Scientist: The binder covers a patch of strands and loops on a cupin type-2 domain-containing protein from Chloroflexota.

Target sequence: MTILNKKDPEILGPGVERHEIVSGDTGADSLSVAEVNVDSDSTVPTHLHPTEEAMVITEGQLEAVIGDQVVSVSAGQTVYAPAGVKHGFKNISGSKASILAIFPTGKVERTLVD

Starting binder: GRAEEEKEELDELAKEAAEEFPGVTDKKELRKLIMEKYFDDYLEIYGLDPDKMSDNELAWYAEAFADFMVRKAFKYKKKLKKKKKKR

In silico complex, binder last:
């Protein structure tokens, strides 16, 4: 499989869709890529992973939590979370936002944290 | 899409919550009341069966729902206050 399309969405909450593109299901041993769409007023709860993650903002603006910091991020910027470092997003901008999420694993695990 | 339609239904519930609990200004208290009254409606709208979900999954959806509802309800409360002041 060399040309991949995003899958039908997994709904992660009000206004949050995750479209898997690359994963173990597509034959990847150590890579996951997904598009996450975050509508206005929607939230990706604060969580962590056993692996690092790069979160490229491809559209819009989000309030990001990473570790103990809260920062505004927008299209063209990237949020990097080391393994075990909590992160989350809130869309308080009034417009849709999109994230390209990249993991060094074919199977993504999430743990909700405060 | 479907996520947009489901979010619109929740937006209407958030407006209802703002009207149902007009004197509640504390976000933690409003969150508790919203969860008590509307969480089952959310599960039904999204087709979520709590008996088939792990505790971690349920907590994820509960947090996403609660934060959305409180934010939207609080925005509606502020709109209602501004309308009263324009008289």
């Amino acid at each position: 499989m060399t040309i991949l399309n995003k899958k039908d969405p997994e709904i992660l909450g009000p206004g949050v869709e995750r479209h898997e593109i690359v994963s173990g299901d597509t034959g990847a041993d150590s890579l996951s890529v997904a598009e996450v769409n975050v509508d206005s007023d929607s939230t990706v709860p604060t969580h962590l992973h056993p692996t690092e993650e790069a979160m490229v903002i491809t559209e819009g603006q989000l309030e990001a939590v990473i570790g103990d910091q809260v920062v505004s991020v927008s299209a063209g910027q990237t949020v990097y979370a080391p393994a075990g470092v909590k992160h989350g997003f809130k869309n308080i901008s009034g417009s849709k936002a999109s994230i390209l999420a990249i993991f060094p694993t074919g199977k993504v695990e999430r743990t909700l944290v405060d | 899409g479907r996520a947009e339609e489901e979010k619109e239904e929740l937006d209407e519930l958030a407006k209802e919550a703002a009207e149902e609990f007009p004197g509640v200004t504390d976000k933690k208290e409003l969150r508790k009341l919203i969860m008590e009254k509307y969480f089952d409606d959310y599960l039904e709208i999204y087709g979520l069966d709590p008996d088939k979900m792990s505790d971690n999954e349920l907590a994820w959806y509960a947090e996403a729902f609660a934060d959305f509802m409180v934010r939207k309800a609080f925005k509606y409360k502020k709109k209602l206050k501004k309308k009263k002041k324009k008289r």

What lies against that surface?

Colleague: Mostly the binder's third helix, which runs past target Leu12, Pro14 and Pro45 toward target Asp41. The first two helices also reach target Pro14. Every structure and binding verdict here comes from computation, not measurement. Each step makes replacements in the incumbent, the best binder so far.

Scientist: What is your verdict on p.Phe68Gln + p.Lys72Arg: a help, a hindrance, or neither?

Colleague: A large predicted hindrance. In the third helix, Phe68 rests on target Pro14 and Asp41, and Lys72 forms a salt bridge with that aspartate. Arginine keeps the charge, so losing the aromatic ring may be the trouble, but the variant has no reliable pose to inspect.

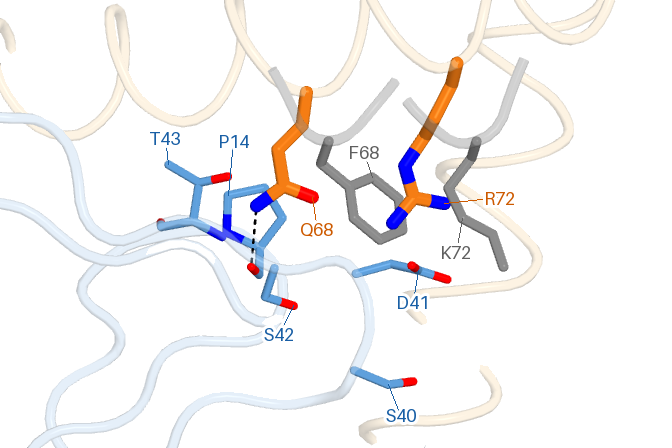
Close-up of p.Phe68Gln + p.Lys72Arg near target Pro14 and Asp41, with old side chains gray, new ones orange and target residues blue. Throughout, dashed lines are the polar contacts of just the one model drawn; only those that persist from model to model count as bonds in the text.

Scientist: Can I order p.Ala59Asp + p.Phe65Leu without worrying about losing binding?

Colleague: No, predicted binding drops sharply. These third-helix positions only graze target Leu112 and Pro14, respectively, before and after. Elsewhere, salt bridges to target Asp39 and Lys90 disappear, so the damage may be indirect.

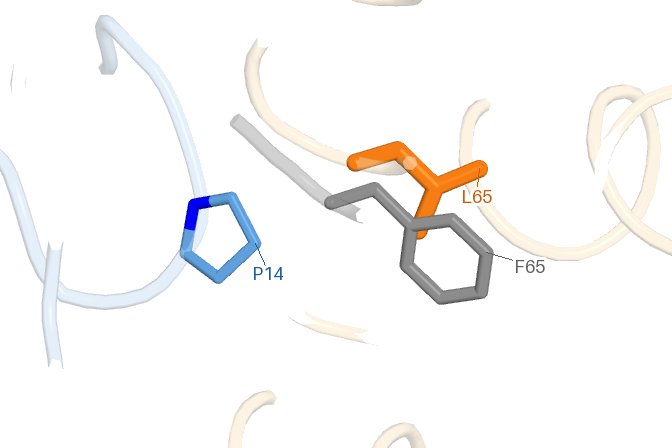
The p.Phe65Leu replacement beside target Pro14.

Scientist: Evaluate p.Lys82Ala: better binder, worse binder, or equivalent?

Colleague: Worse, by prediction. Neither residue, late in the third helix, makes lasting contact with the target, so the contacts offer no explanation.

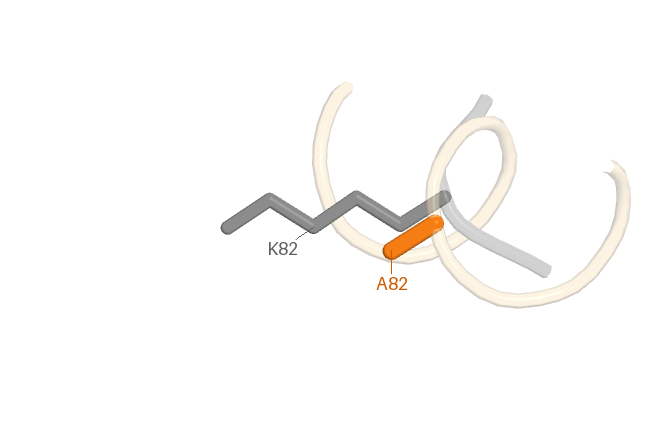
The p.Lys82Ala replacement, with no target residue near enough to draw.

Scientist: How's binding affected by p.Asp67Leu + p.Arg71Ala?

Colleague: Negatively, in the model. Both third-helix residues hydrogen-bond to target Thr43. Asp67 also pairs with target Lys90, and Arg71 bonds to the backbone of target Asp41. Leucine lies against target Thr43 and Pro45, while alanine loses contact. That packing seems a poor substitute for the polar network.

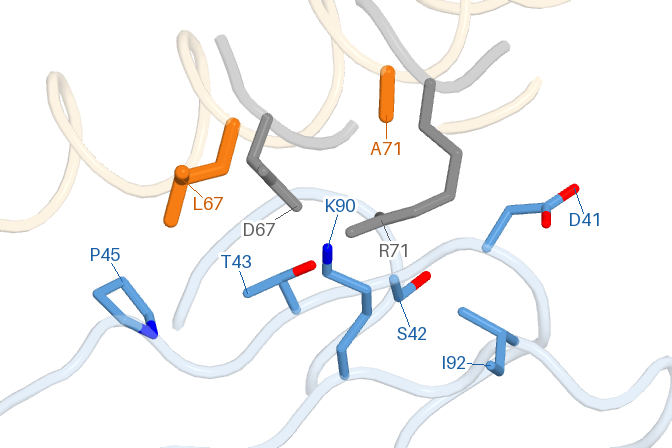
The p.Asp67Leu + p.Arg71Ala pair near target Asp41, Thr43 and Lys90.

Scientist: What's the effect of p.Glu63Lys on binding?

Colleague: Negative, as computed. Mid-helix, lysine keeps glutamate's contact with target Pro45 and adds target Leu112. However, binder Asn56 and Asp67 lose hydrogen bonds to target Leu112 and Thr43, respectively, which may outweigh the gain.

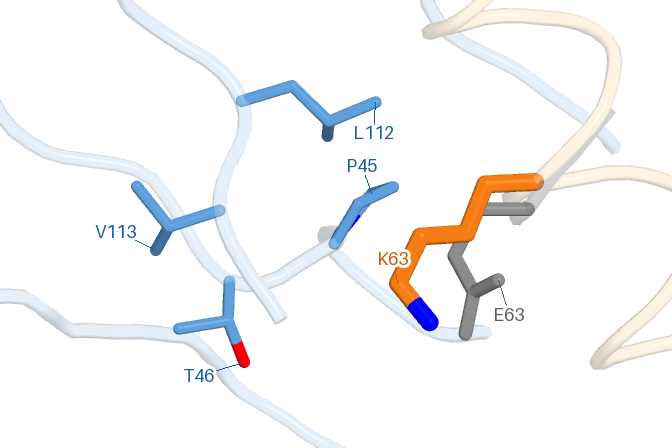
The p.Glu63Lys replacement near target Pro45 and Leu112.

Scientist: Following p.Ala3Ser, how does the binder compare with the incumbent?

Colleague: It is predicted to bind comparably. Early in the first helix, serine keeps alanine's contact with target Glu17 and adds a hydrogen bond, perhaps worth little where water can compete. The starting design remains the incumbent.

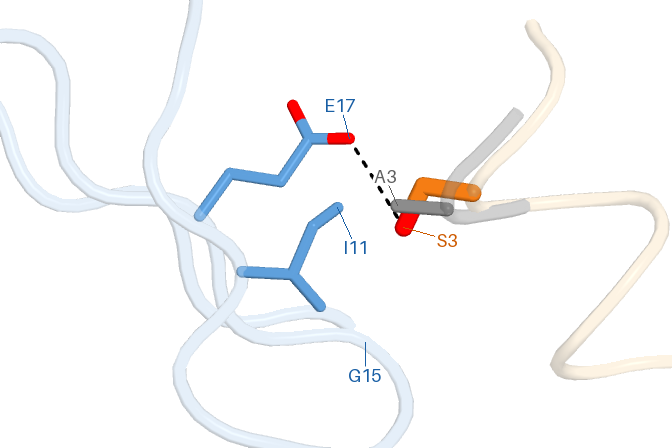
The p.Ala3Ser replacement near target Glu17.

Scientist: Is p.Tyr46Gln + p.Lys72His a help, a hindrance, or neither?

Colleague: A hindrance, the prediction says. Tyr46, in the second helix, covers target Ile11 and Pro14, whereas glutamine only brushes the isoleucine. Histidine, shorter than lysine and mostly uncharged, loses the salt bridge to target Asp41. Either loss could be responsible.

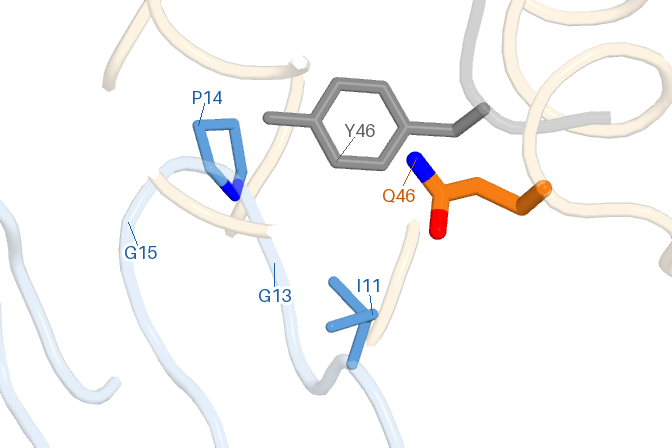
The p.Tyr46Gln replacement near target Ile11 and Pro14.

Scientist: Can I order p.Tyr61His + p.Glu63Lys without risking binding?

Colleague: Yes, predicted binding improves, and this becomes the incumbent. In the third helix, histidine keeps tyrosine's hydrogen bond to the backbone of target Ile11, and its packing shifts from target Leu12 and Gly13 to Ile11 and Leu12. Lys63 again reaches target Leu112. Since that lysine alone fares worse, the smaller ring seems to matter, by itself or in partnership with it.

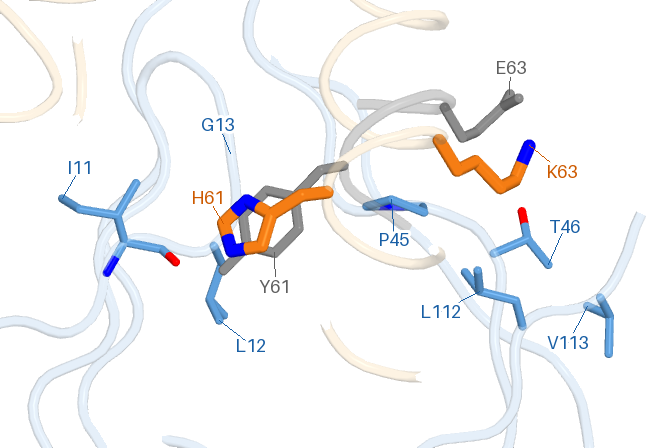
The p.Tyr61His + p.Glu63Lys pair near target Ile11, Leu12, Pro45 and Leu112.

Scientist: Evaluate p.Trp60Tyr + p.Lys75Ala: better, worse, or equivalent?

Colleague: A worse binder, in the model. Third-helix Trp60 sits among target Val44, Pro45, His47, Arg110 and Leu112, and hydrogen-bonds to the backbone of target Leu12. Tyrosine retains much of the packing but loses that bond and the valine. Farther along, Ala75 gives up a salt bridge to target Asp41, so the blame may be shared.

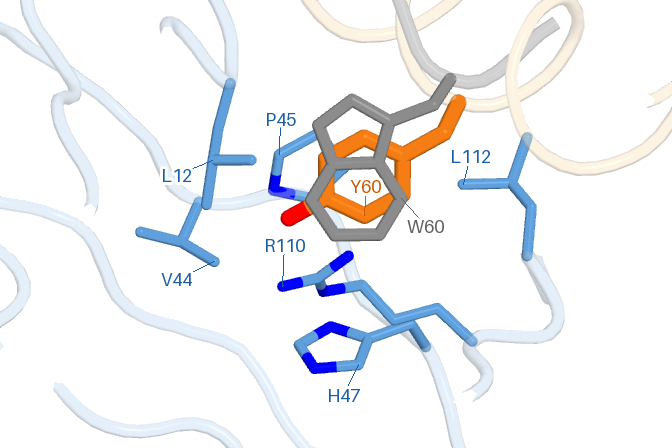
The p.Trp60Tyr replacement among target Leu12, Val44, Pro45 and His47.

Scientist: How's binding affected by p.Asn56Gln?

Colleague: It isn't, really, as far as the prediction goes. In this incumbent, Asn56 has no stable contact from its place early in the third helix. The longer glutamine hydrogen-bonds to the backbone of target Arg110, but that earns no clear gain and is not kept.

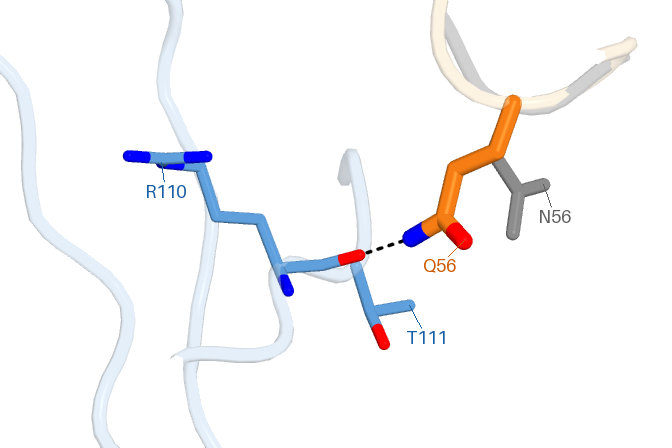
The p.Asn56Gln replacement near target Arg110.

Scientist: What's the effect of p.Ala3Ser on this incumbent?

Colleague: Positive, as modelled, so it is carried forward. Alanine touches target Glu17 and bonds to it through its own backbone, while serine hardly meets it here. Yet binder Phe65, Asp67 and Phe68 gain packing on target Pro14, Thr43 and Asp41, respectively. The benefit may come from a subtly reseated binder.

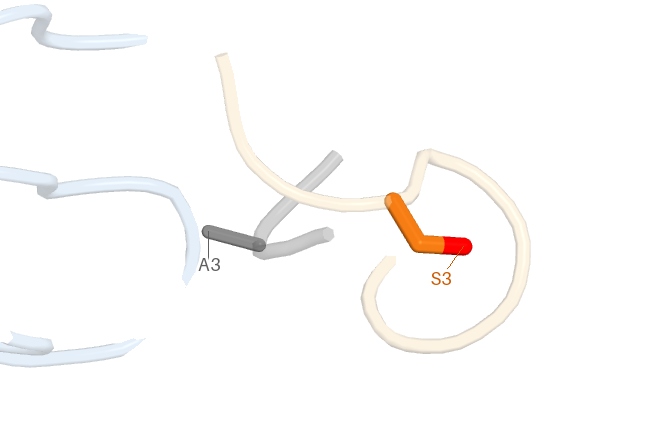
The p.Ala3Ser replacement, with the old binder overlaid on the new pose and no target residue near enough to draw.

Scientist: Following p.Tyr42Arg + p.Phe65Leu, how does the binder compare with the incumbent?

Colleague: Its predicted binding is far worse. Second-helix Tyr42 and third-helix Phe65 both lie against target Pro14, and aromatic faces suit a proline ring. With both gone, the model finds no dependable placement, so new contacts cannot be read.

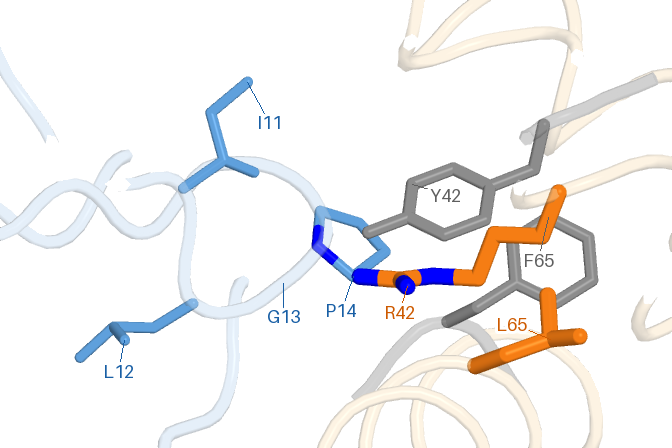
The p.Tyr42Arg + p.Phe65Leu pair near target Gly13 and Pro14.

Scientist: Your verdict on p.Arg2Lys + p.Phe65Gln: help, hindrance, or neither?

Colleague: A predicted hindrance. Position 2, in the first helix, has no persistent target contact either way. Gln65 only skims target Pro14, and binder Asp67 and Phe68 lose their packing on target Thr43 and Asp41. The missing ring is the likelier cause.

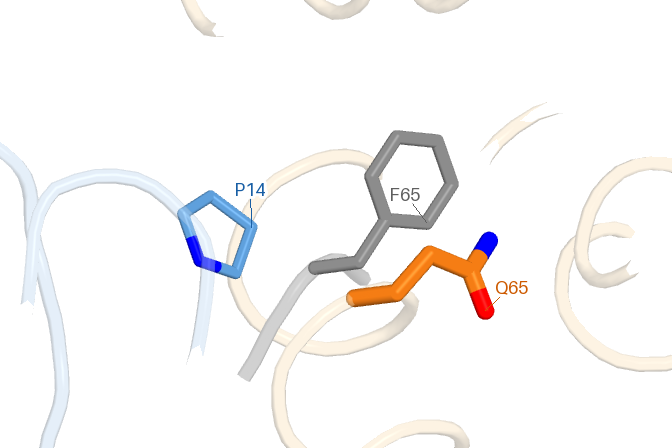
The p.Phe65Gln replacement beside target Pro14.

Scientist: Can I order p.Lys7Tyr + p.Phe65Leu and expect to keep binding?

Colleague: No, binding is expected to fall. In the first helix, tyrosine preserves lysine's contact with target Asp39 and its bond to the backbone of target Ser40, and adds target Gly15. It removes a positive charge beside an acid, though, and Leu65 scarcely reaches target Pro14.

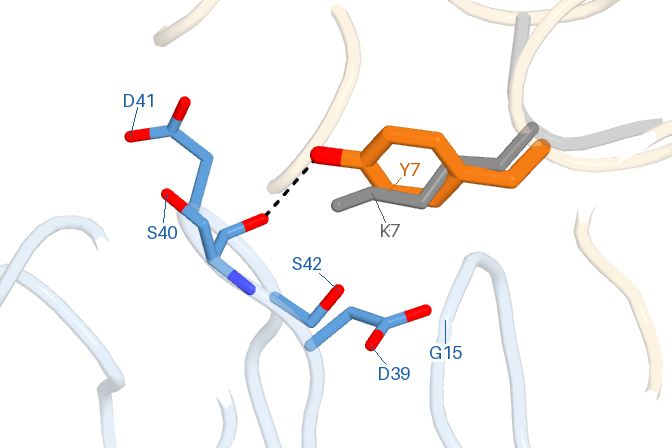
The p.Lys7Tyr replacement near target Gly15, Asp39 and Ser40.

Scientist: Evaluate p.Phe65Ile: better, worse, or equivalent?

Colleague: A far worse binder, by prediction, and this time position 65 is isolated. Isoleucine largely lets go of target Pro14, while binder Ala64 and Asp67 come off target Pro45 and Thr43. Hydrophobicity alone seems insufficient. The flat ring may help seat the whole helix.

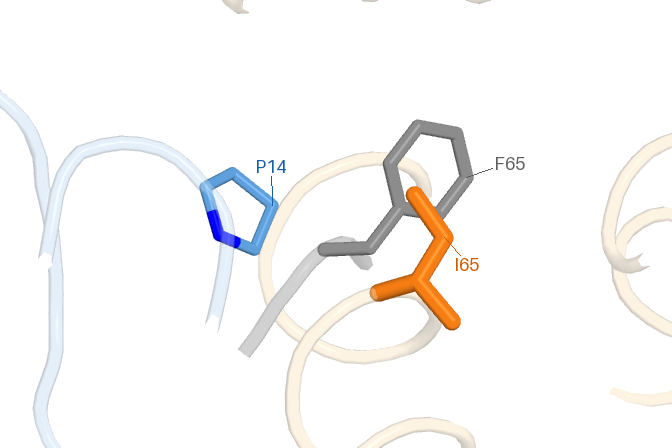
The p.Phe65Ile replacement beside target Pro14.

Scientist: How's binding affected by p.Asn56Gln + p.Lys72Arg?

Colleague: Positively, in the model, making this the incumbent. Gln56 again reaches the backbone of target Arg110. Arg72 keeps lysine's packing and salt bridge with target Asp41, and its broad charged group may suit that carboxylate better. Glutamine alone is neutral on an earlier incumbent, which hints at arginine's contribution without proving it.

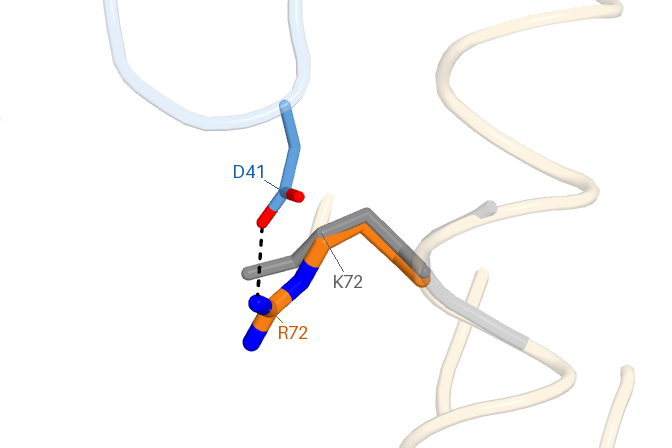
The p.Lys72Arg replacement beside target Asp41.

Scientist: What's the effect of p.Leu10Lys + p.Phe68Leu?

Colleague: Negative, as predicted. First-helix Leu10 rests on target Pro14, whereas lysine only glances off it and target Gly15 and Asp39. Leu68 still meets target Pro14 and Asp41, with a smaller side chain, and binder Trp60 stops packing against target Leu12. Thinner nonpolar cover around the proline is a plausible cause.

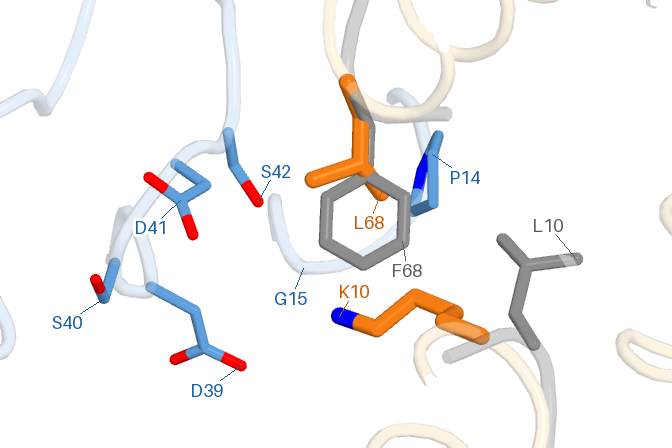
The p.Leu10Lys + p.Phe68Leu pair near target Pro14, Asp39 and Asp41.

Scientist: Following p.Lys63Gly + p.Ala64Phe, how does the binder compare with the incumbent?

Colleague: It is modelled to bind far worse. By now Lys63 bonds to the backbone of target Val113 and pairs with target Asp114. Glycine loses both and tends to loosen helices. Ala64 meets only target Pro45, while phenylalanine also reaches target Leu12, Gly13, Pro14 and Val16. That bulk may act as a wedge, since binder Gln56 and Trp60 lose contacts.

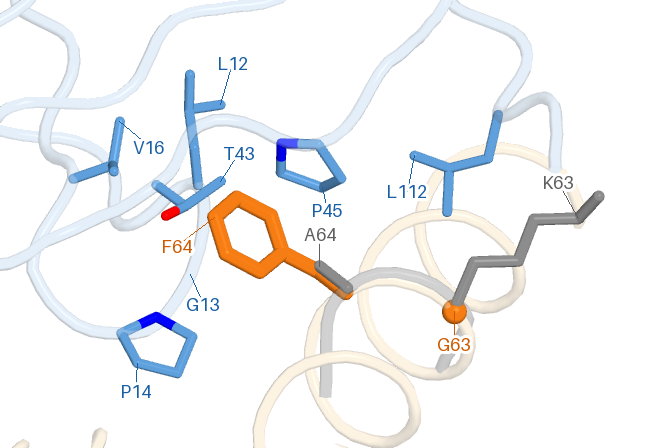
The p.Lys63Gly + p.Ala64Phe pair near target Leu12, Pro14, Pro45 and Leu112, with the old binder overlaid on the new pose.

Scientist: Which design comes out best overall?

Colleague: The one carrying p.Ala3Ser + p.Asn56Gln + p.Tyr61His + p.Glu63Lys + p.Lys72Arg. It is predicted to bind far better than the start, with a confidently modelled interface.

Final binder: GRSEEEKEELDELAKEAAEEFPGVTDKKELRKLIMEKYFDDYLEIYGLDPDKMSDQELAWHAKAFADFMVRRAFKYKKKLKKKKKKR

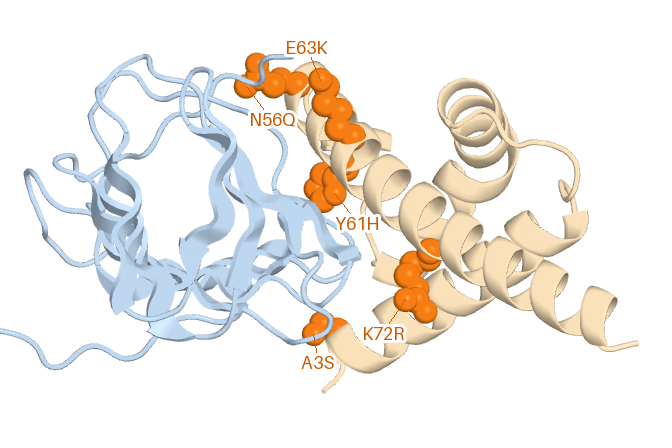
The final complex, with the target pale blue, the binder pale orange and side chains that differ from the start as orange spheres.

Scientist: So what does this target want from a binder?

Colleague: The predictions favor nonpolar cover around target Pro14, from binder Leu10, Tyr42, Phe68 and, on the clearest evidence, Phe65. They favor Trp60 beside target Pro45 and His47, with a small residue at binder position 64. Binder His61 and Lys63 do well together, reaching target Ile11 and Asp114.

Around target Asp39, Asp41 and Thr43, the favored binder residues are charged: Lys7, Asp67, Arg71, Arg72 and Lys75. At the edges, binder Ser3 and Gln56 offer hydrogen bonds to target Glu17 and Arg110, though their value seems to depend on context.

The predictions discourage losing the ring at binder position 65, stripping that charged network, or pairing glycine at 63 with bulk at 64. Many of these preferences rest on paired replacements, so individual roles remain inferences.